# Minibinder design against a Mitsuokella STAS domain-containing protein

Target sequence: MKYVFISDDTATVAVDGRYDLVRNVEVTKEIQDALGQGCRRIHIDLSKTTYIDSSVEWSWIRMYRRVGDTNFRLSGASGMVLDALRTAKFDKWIR

Starting binder: SNEELIEFVASEFRELREDLANDPEFREQYGPFIERRKEELVRELAREVGMSEEEARRILEEN

Co-folded model of the target and the binder:
Amino acid sequence: MKYVFISDDTATVAVDGRYDLVRNVEVTKEIQDALGQGCRRIHIDLSKTTYIDSSVEWSWIRMYRRVGDTNFRLSGASGMVLDALRTAKFDKWIR
Amino acid sequence: SNEELIEFVASEFRELREDLANDPEFREQYGPFIERRKEELVRELAREVGMSEEEARRILEEN
């Protein structure tokens, strides 16, 4: 896996730089694989991410619905990424 | 590949559209967000694949 790291039952996503449509395709495949291996939580680590696009936000809606609201969280967002999360009302998942 | 990007976007939109149609609580919570962001996704797909925005929009709306 290039973007997803498994620890316990948590799949943690880390994308350095642009988390855009092209990266999102690969991340989503890796998340599906992690869930198939028994992971029940998803953590999106945005500490090194400088840009997200709408495809990523759409995919996050699907991810949280699959694992449940309490099992999906974001962290590390700053700058324009944090602003985008607040505009989308996704800051509730920062925890 | 372009085919993978197209299939990904079409599949994501189809599943969200089905959720919007079948889940009133989801539609109330996320319907406006999905509608506002659709044109951004159309532009992103068109740019990455090298197709027109009109064709990309057709893929999202007709799949």

All structures and binding effects described here are inferred by computation, not observed in experiments.

## Polar contacts near the target's Arg62 and Ser54

The first mutant changes the binder's Glu12 to Lys, Glu15 to Asp and Phe33 to Asn. Both glutamates, in helix 1, form salt bridges with the target's Arg62, while Phe33, in helix 2, rests against its Glu57, Ile61, Ala88 and Phe90. In this binder, the mutations are predicted to make little difference to binding, so the starting design remains the current lead. Lys12 loses its bridge and Asn33 finds no lasting partner, but Asp15 holds Arg62 and the binder's Asp19 joins it, perhaps compensating.

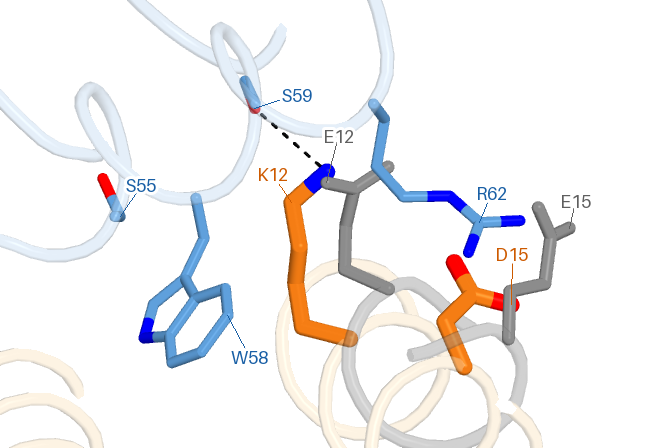
Glu12 to Lys and Glu15 to Asp near the target's Ser59 and Arg62, with old side chains gray, new ones orange and target residues blue. These views use one predicted model apiece and draw its polar contacts as dashes; the description keeps to bonds found in a majority of the models.

Next come Glu12 to Ala, Ile34 to Val and Glu44 to Asp. Besides its salt bridge, Glu12 hydrogen-bonds to the target's Ser59. Ile34 touches the target's Trp58, and Glu44 bonds to the backbone of its Ser54, close to the like-charged Asp53. Modelled engagement of the target persists essentially unchanged. Val34 still reaches Trp58, while Ala12 and Asp44 give up the polar bonds, suggesting that these contribute little overall.

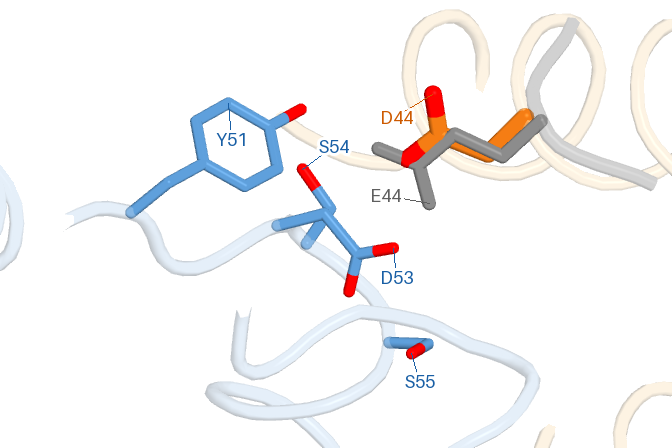
Glu44 to Asp beside the target's Asp53 and Ser54.

Arg37 to Asn is paired with Glu44 to Tyr. Arg37 bridges to the target's Glu57 and lies against its Trp58, and Glu44 sits by its Asp53. The predicted outcome is no real change in affinity. Asn37 substitutes a hydrogen bond for the bridge, and Tyr44 trades the contacts around Asp53 for the target's Leu21, so losses and gains may cancel.

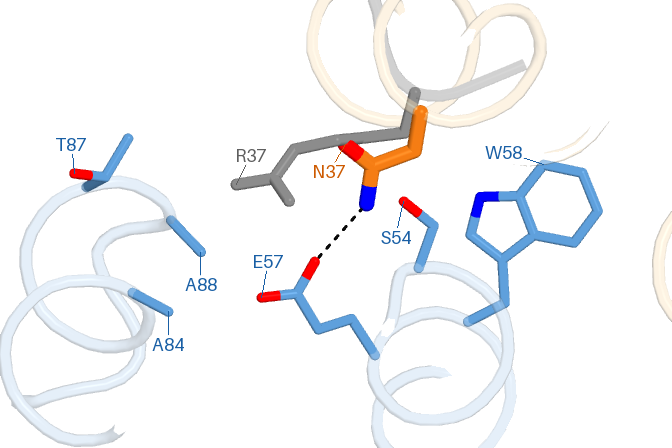
Arg37 to Asn near the target's Ser54, Glu57 and Trp58.

## Aromatic side chains facing the target's helices

The binder's Phe8, in helix 1, covers the target's Leu21, Asn24, Val25 and Thr28. Changing Phe8 to Val weakens predicted binding, and the mutation is dropped. Valine reaches only Val25. Although still hydrophobic, it is probably too small to cover this patch.

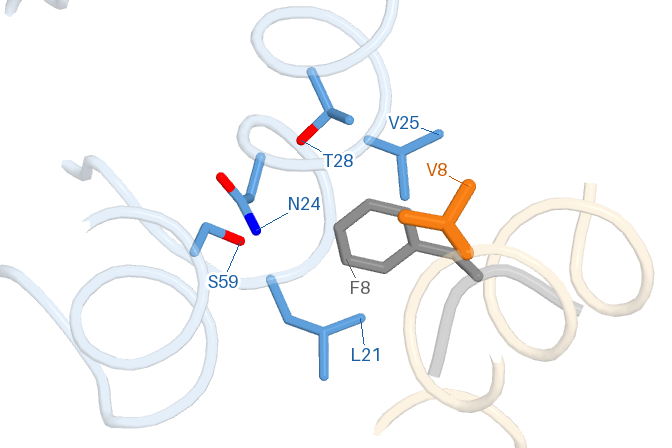
Phe8 to Val facing the target's Leu21, Asn24, Val25 and Thr28.

Phe26 to Val replaces a helix 2 ring that lies against the target's Ile61 and Arg65. This mutant's computed grip is looser than the current lead's. Val26 keeps Arg65 but falls short of Ile61, so the likely cost is lost nonpolar contact.

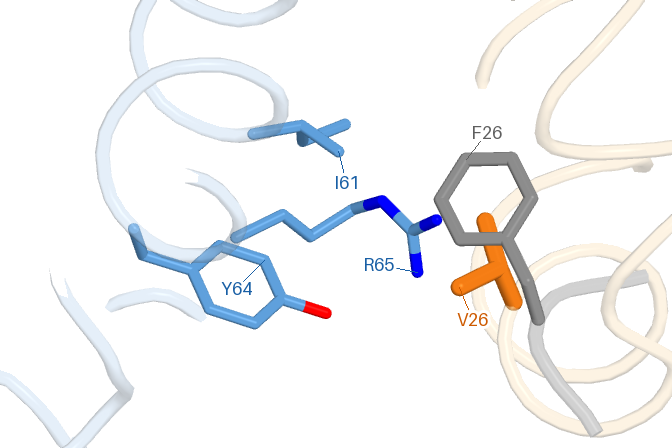
Phe26 to Val beside the target's Ile61 and Arg65.

Phe13 to Ser and Lys38 to Phe both concern the target's Trp58, which Phe13 contacts and Lys38 only grazes. Together they are not expected to alter binding appreciably. Both new side chains merely brush Trp58. The binder's Leu16, Ile34 and Leu41 still surround that ring, which may make Phe13 dispensable.

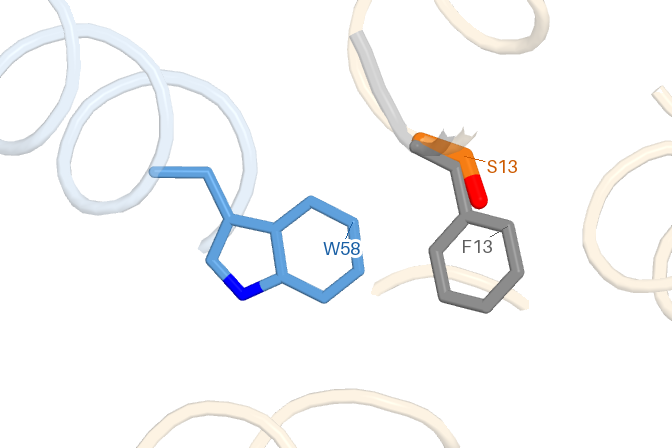
Phe13 to Ser next to the target's Trp58.

The next mutant carries Leu16 to Met, Asp23 to Ile and Phe33 to Tyr. Leu16 touches the target's Trp58 and Arg62, Asp23 in the binder's loop bridges to Arg65, and Phe33 occupies the patch around Ala88. Predicted engagement stays about level. Met16 extends to the target's Ile61 and Tyr33 hydrogen-bonds to its Glu57, possibly offsetting the salt bridge that Ile23 cannot make.

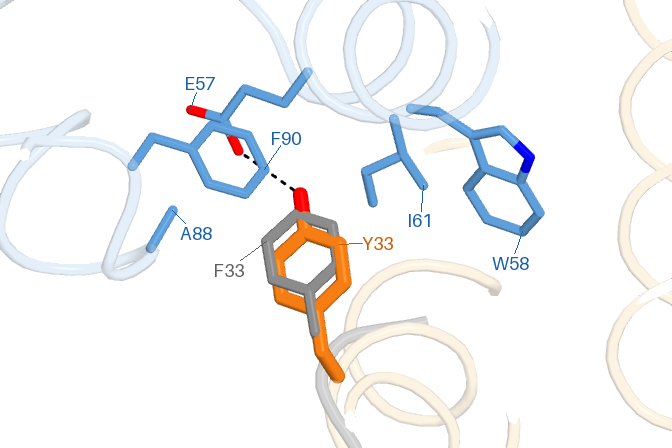
Phe33 to Tyr among the target's Glu57, Ile61, Ala88 and Phe90.

Tyr30 to Arg, Phe33 to Gly and Glu44 to Lys all fall in helix 2. Tyr30 touches the target's Ile61 and hydrogen-bonds to its Tyr64, Phe33 also meets Ile61, and Glu44 lies near Asp53. The prediction is for much the same affinity, and the starting design stays the current lead. Gly33 has no stable contact, but Arg30 reaches the target's Phe90 and Trp93 and bonds to the backbone of Ala88 and Lys89. Lys44 turns a charge repulsion into a salt bridge with Asp53. These gains may mask the cost of removing two rings.

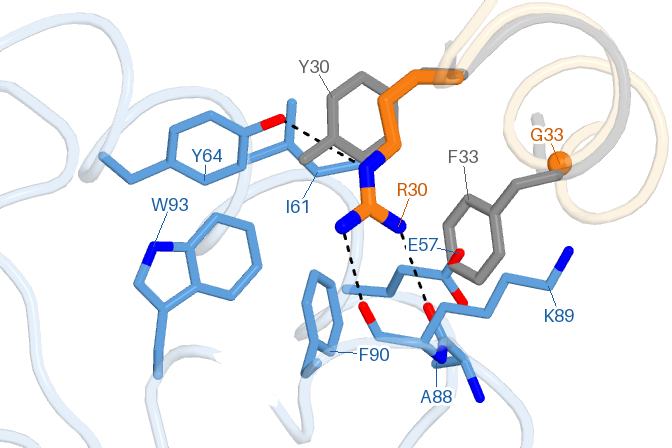
Tyr30 to Arg and Phe33 to Gly near the target's Ile61, Tyr64, Phe90 and Trp93.

## The target helix from Trp58 to Arg65

In helix 1, Leu5 to Asn is combined with Glu12 to Leu and Asp19 to Glu. The old residues touch the target's Val22, its Ser59 and Arg62, and its Arg65, respectively. The combination strengthens predicted binding and becomes the current lead. Asn5 makes only glancing contacts, Glu19 preserves the bridge to Arg65, and Leu12 settles against Trp58 and Arg62. Added hydrophobic contact with Trp58 is a plausible cause, and one not seen with Lys or Ala at position 12, but no mutant isolates it.

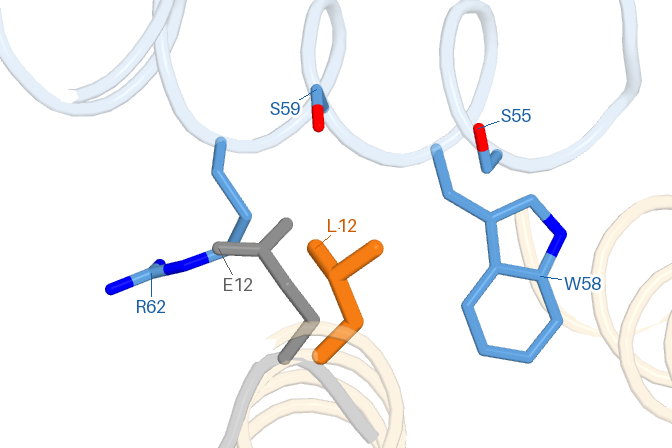
Glu12 to Leu near the target's Trp58, Ser59 and Arg62.

Tyr30 to Trp follows on its own. In the current lead, the tyrosine contacts the target's Ile61 and Tyr64 and hydrogen-bonds to Tyr64 and Lys92. The mutant's modelled grip is tighter than before, and Trp30 is carried forward. It gives up the Lys92 bond but keeps the other contacts and adds the target's Phe90 and Trp93. The larger ring probably fills this aromatic pocket more completely.

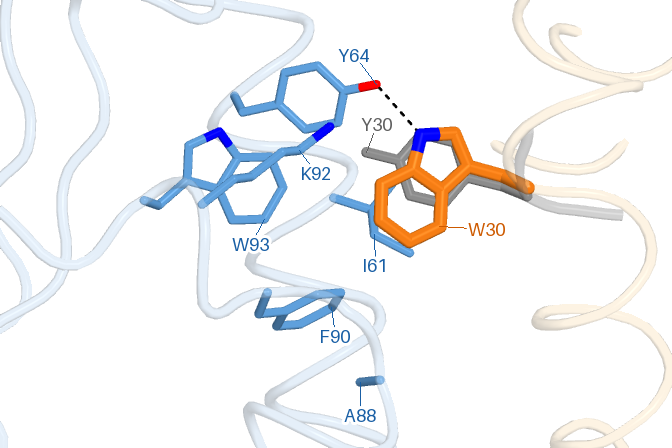
Tyr30 to Trp among the target's Ile61, Tyr64, Phe90 and Trp93.

Leu12 to Glu and Trp30 to Tyr restore two starting residues, alongside Arg37 to Leu. Leu12 and Arg37 both touch the target's Trp58, Arg37 also bridges to Glu57, and Trp30 sits in the aromatic pocket. In this binder, the set sharply reduces predicted binding and is discarded. Glu12 regains its polar bonds, but Tyr30 loses the target's Ile61, Phe90 and Trp93, and Leu37 cannot pair with Glu57. Undoing Trp30 probably accounts for part of the drop, though the three effects cannot be separated.

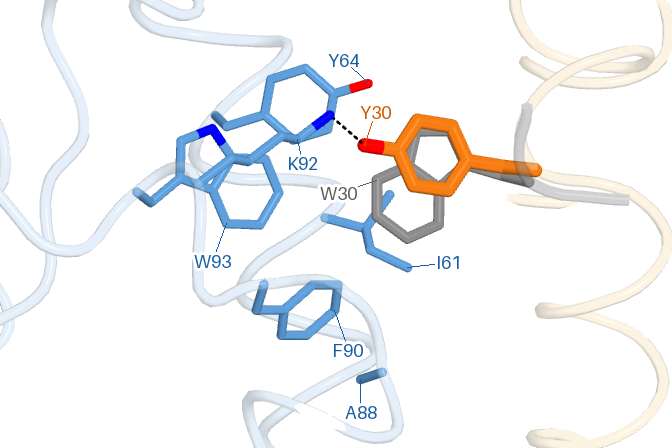
Trp30 to Tyr near the target's Tyr64, Phe90, Lys92 and Trp93.

## Contacts along both binder helices

Glu40 to Asp shortens a helix 2 side chain that hydrogen-bonds to the target's Ser54. Computed engagement holds roughly steady, and the current lead is kept. Asp40 makes the same bond, so either length appears to serve.

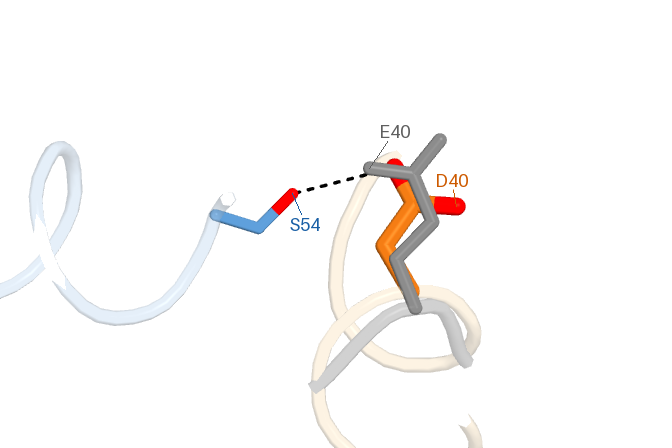
Glu40 to Asp beside the target's Ser54.

Another mutant combines Phe8 to His, Ile34 to Gly and Arg37 to Tyr. Phe8 covers the patch around the target's Val25, Ile34 and Arg37 contact its Trp58, and Arg37 pairs with Glu57. A large loss of affinity is predicted. His8 retains only Val25, as valine did. Gly34 leaves Trp58, and Tyr37 touches it but forms no salt bridge. Lost packing at both sites is the likely explanation, and glycine may also destabilize the helix.

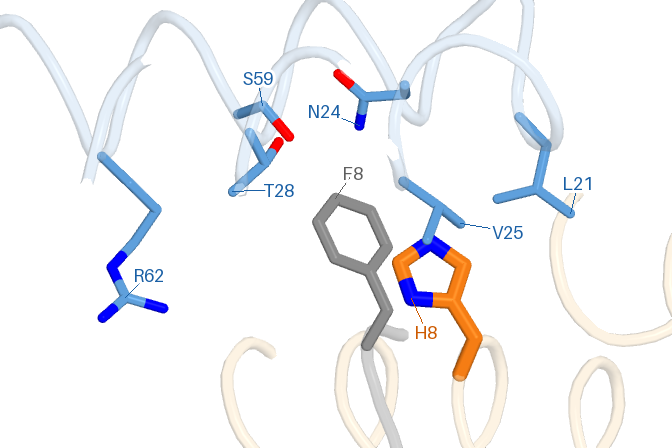
Phe8 to His facing the target's Leu21, Asn24, Val25 and Thr28.

Near the binder's N-terminus, Glu4 forms a salt bridge with the target's Lys29. Changing Glu4 to Asp leaves predicted binding about as it is, and the mutation is not adopted. The shorter acid hardly reaches Lys29, suggesting that this peripheral bridge adds little.

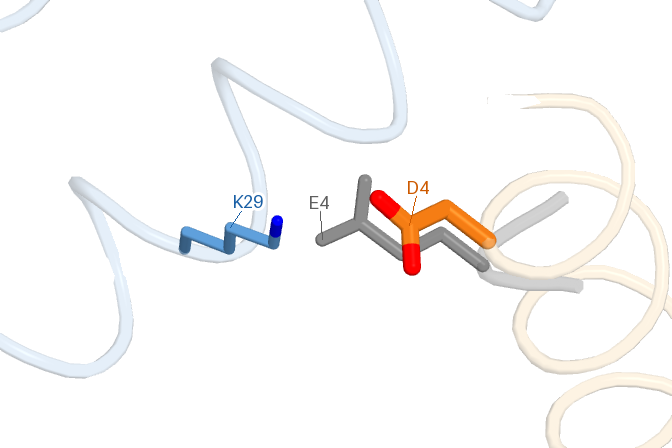
Glu4 to Asp near the target's Lys29.

Phe26 to Lys replaces the ring lying against the target's Ile61 and Arg65. The mutant's expected grip is far looser than the current lead's. Like valine, lysine loses Ile61. It also places a positive charge beside Arg65, and the binder's Asp23 no longer bridges to that arginine. Repulsion probably compounds the lost packing.

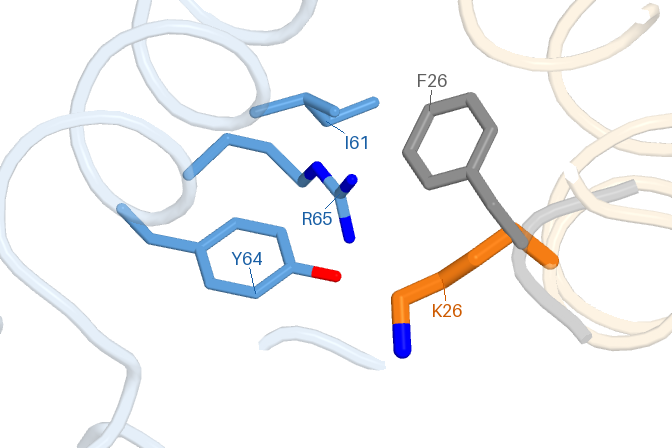
Phe26 to Lys beside the target's Ile61 and Arg65.

Glu15 to Asp is tested with Leu41 to Val. Glu15 bridges to the target's Arg62 and Arg66, and Leu41 touches its Ser55 and Trp58. The pair is predicted to boost binding and becomes the current lead. Asp15 keeps only the Arg62 bridge, while Val41 retains both contacts and adds Ser54. These small shifts do not clearly explain the gain, and neither mutation is tested alone.

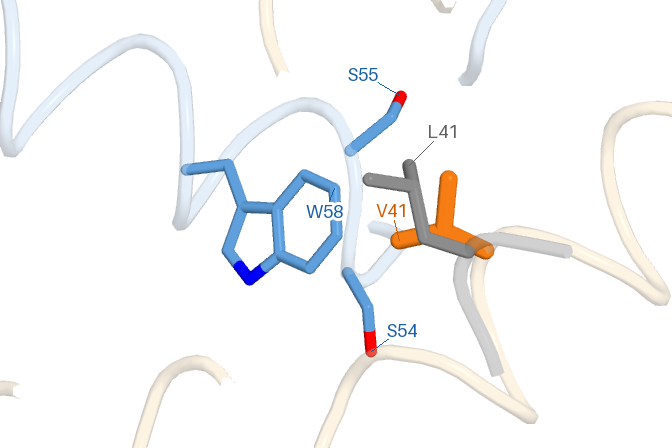
Leu41 to Val against the target's Ser54, Ser55 and Trp58.

## The resulting interface

This last mutant is the best overall, with a confidently modelled interface and far better predicted binding than the start. It carries Leu5 to Asn, Glu12 to Leu, Glu15 to Asp, Asp19 to Glu, Tyr30 to Trp and Leu41 to Val.

Final binder: SNEENIEFVASLFRDLREELANDPEFREQWGPFIERRKEEVVRELAREVGMSEEEARRILEEN

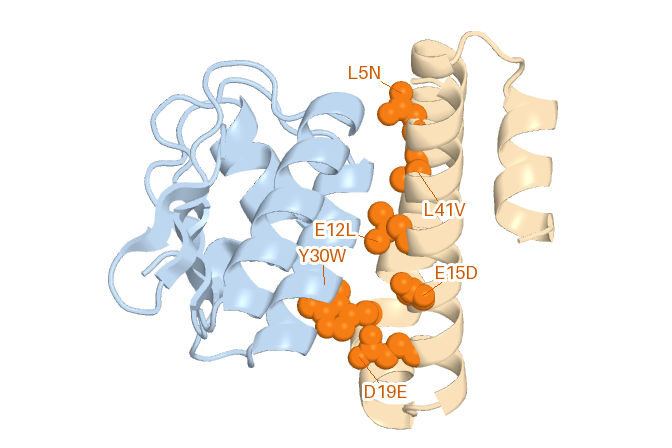
The final complex, with the target pale blue, the binder pale orange and side chains that differ from the start as orange spheres.

The predictions favor three aromatic anchors on the binder: Phe8 over the target's Val25 patch, Phe26 against its Ile61 and Arg65, and Trp30 in the pocket formed by its Ile61, Tyr64, Phe90 and Trp93. They also favor nonpolar side chains around the target's Trp58, at binder positions 12, 16, 34 and 41, although that evidence comes from combined mutations.

Acids at binder positions 15, 19 and 23 complement the target's Arg62 and Arg65, and both mutants that lose a polar bond from position 37 to its Glu57 fare poorly, albeit with other changes present. Positions 4 and 40 accept either acid, and 13, 33 and 44 tolerate varied replacements in the combinations tried. The predictions argue against shrinking the aromatic anchors, putting glycine at position 34, and placing a positive charge at position 26 beside the target's Arg65.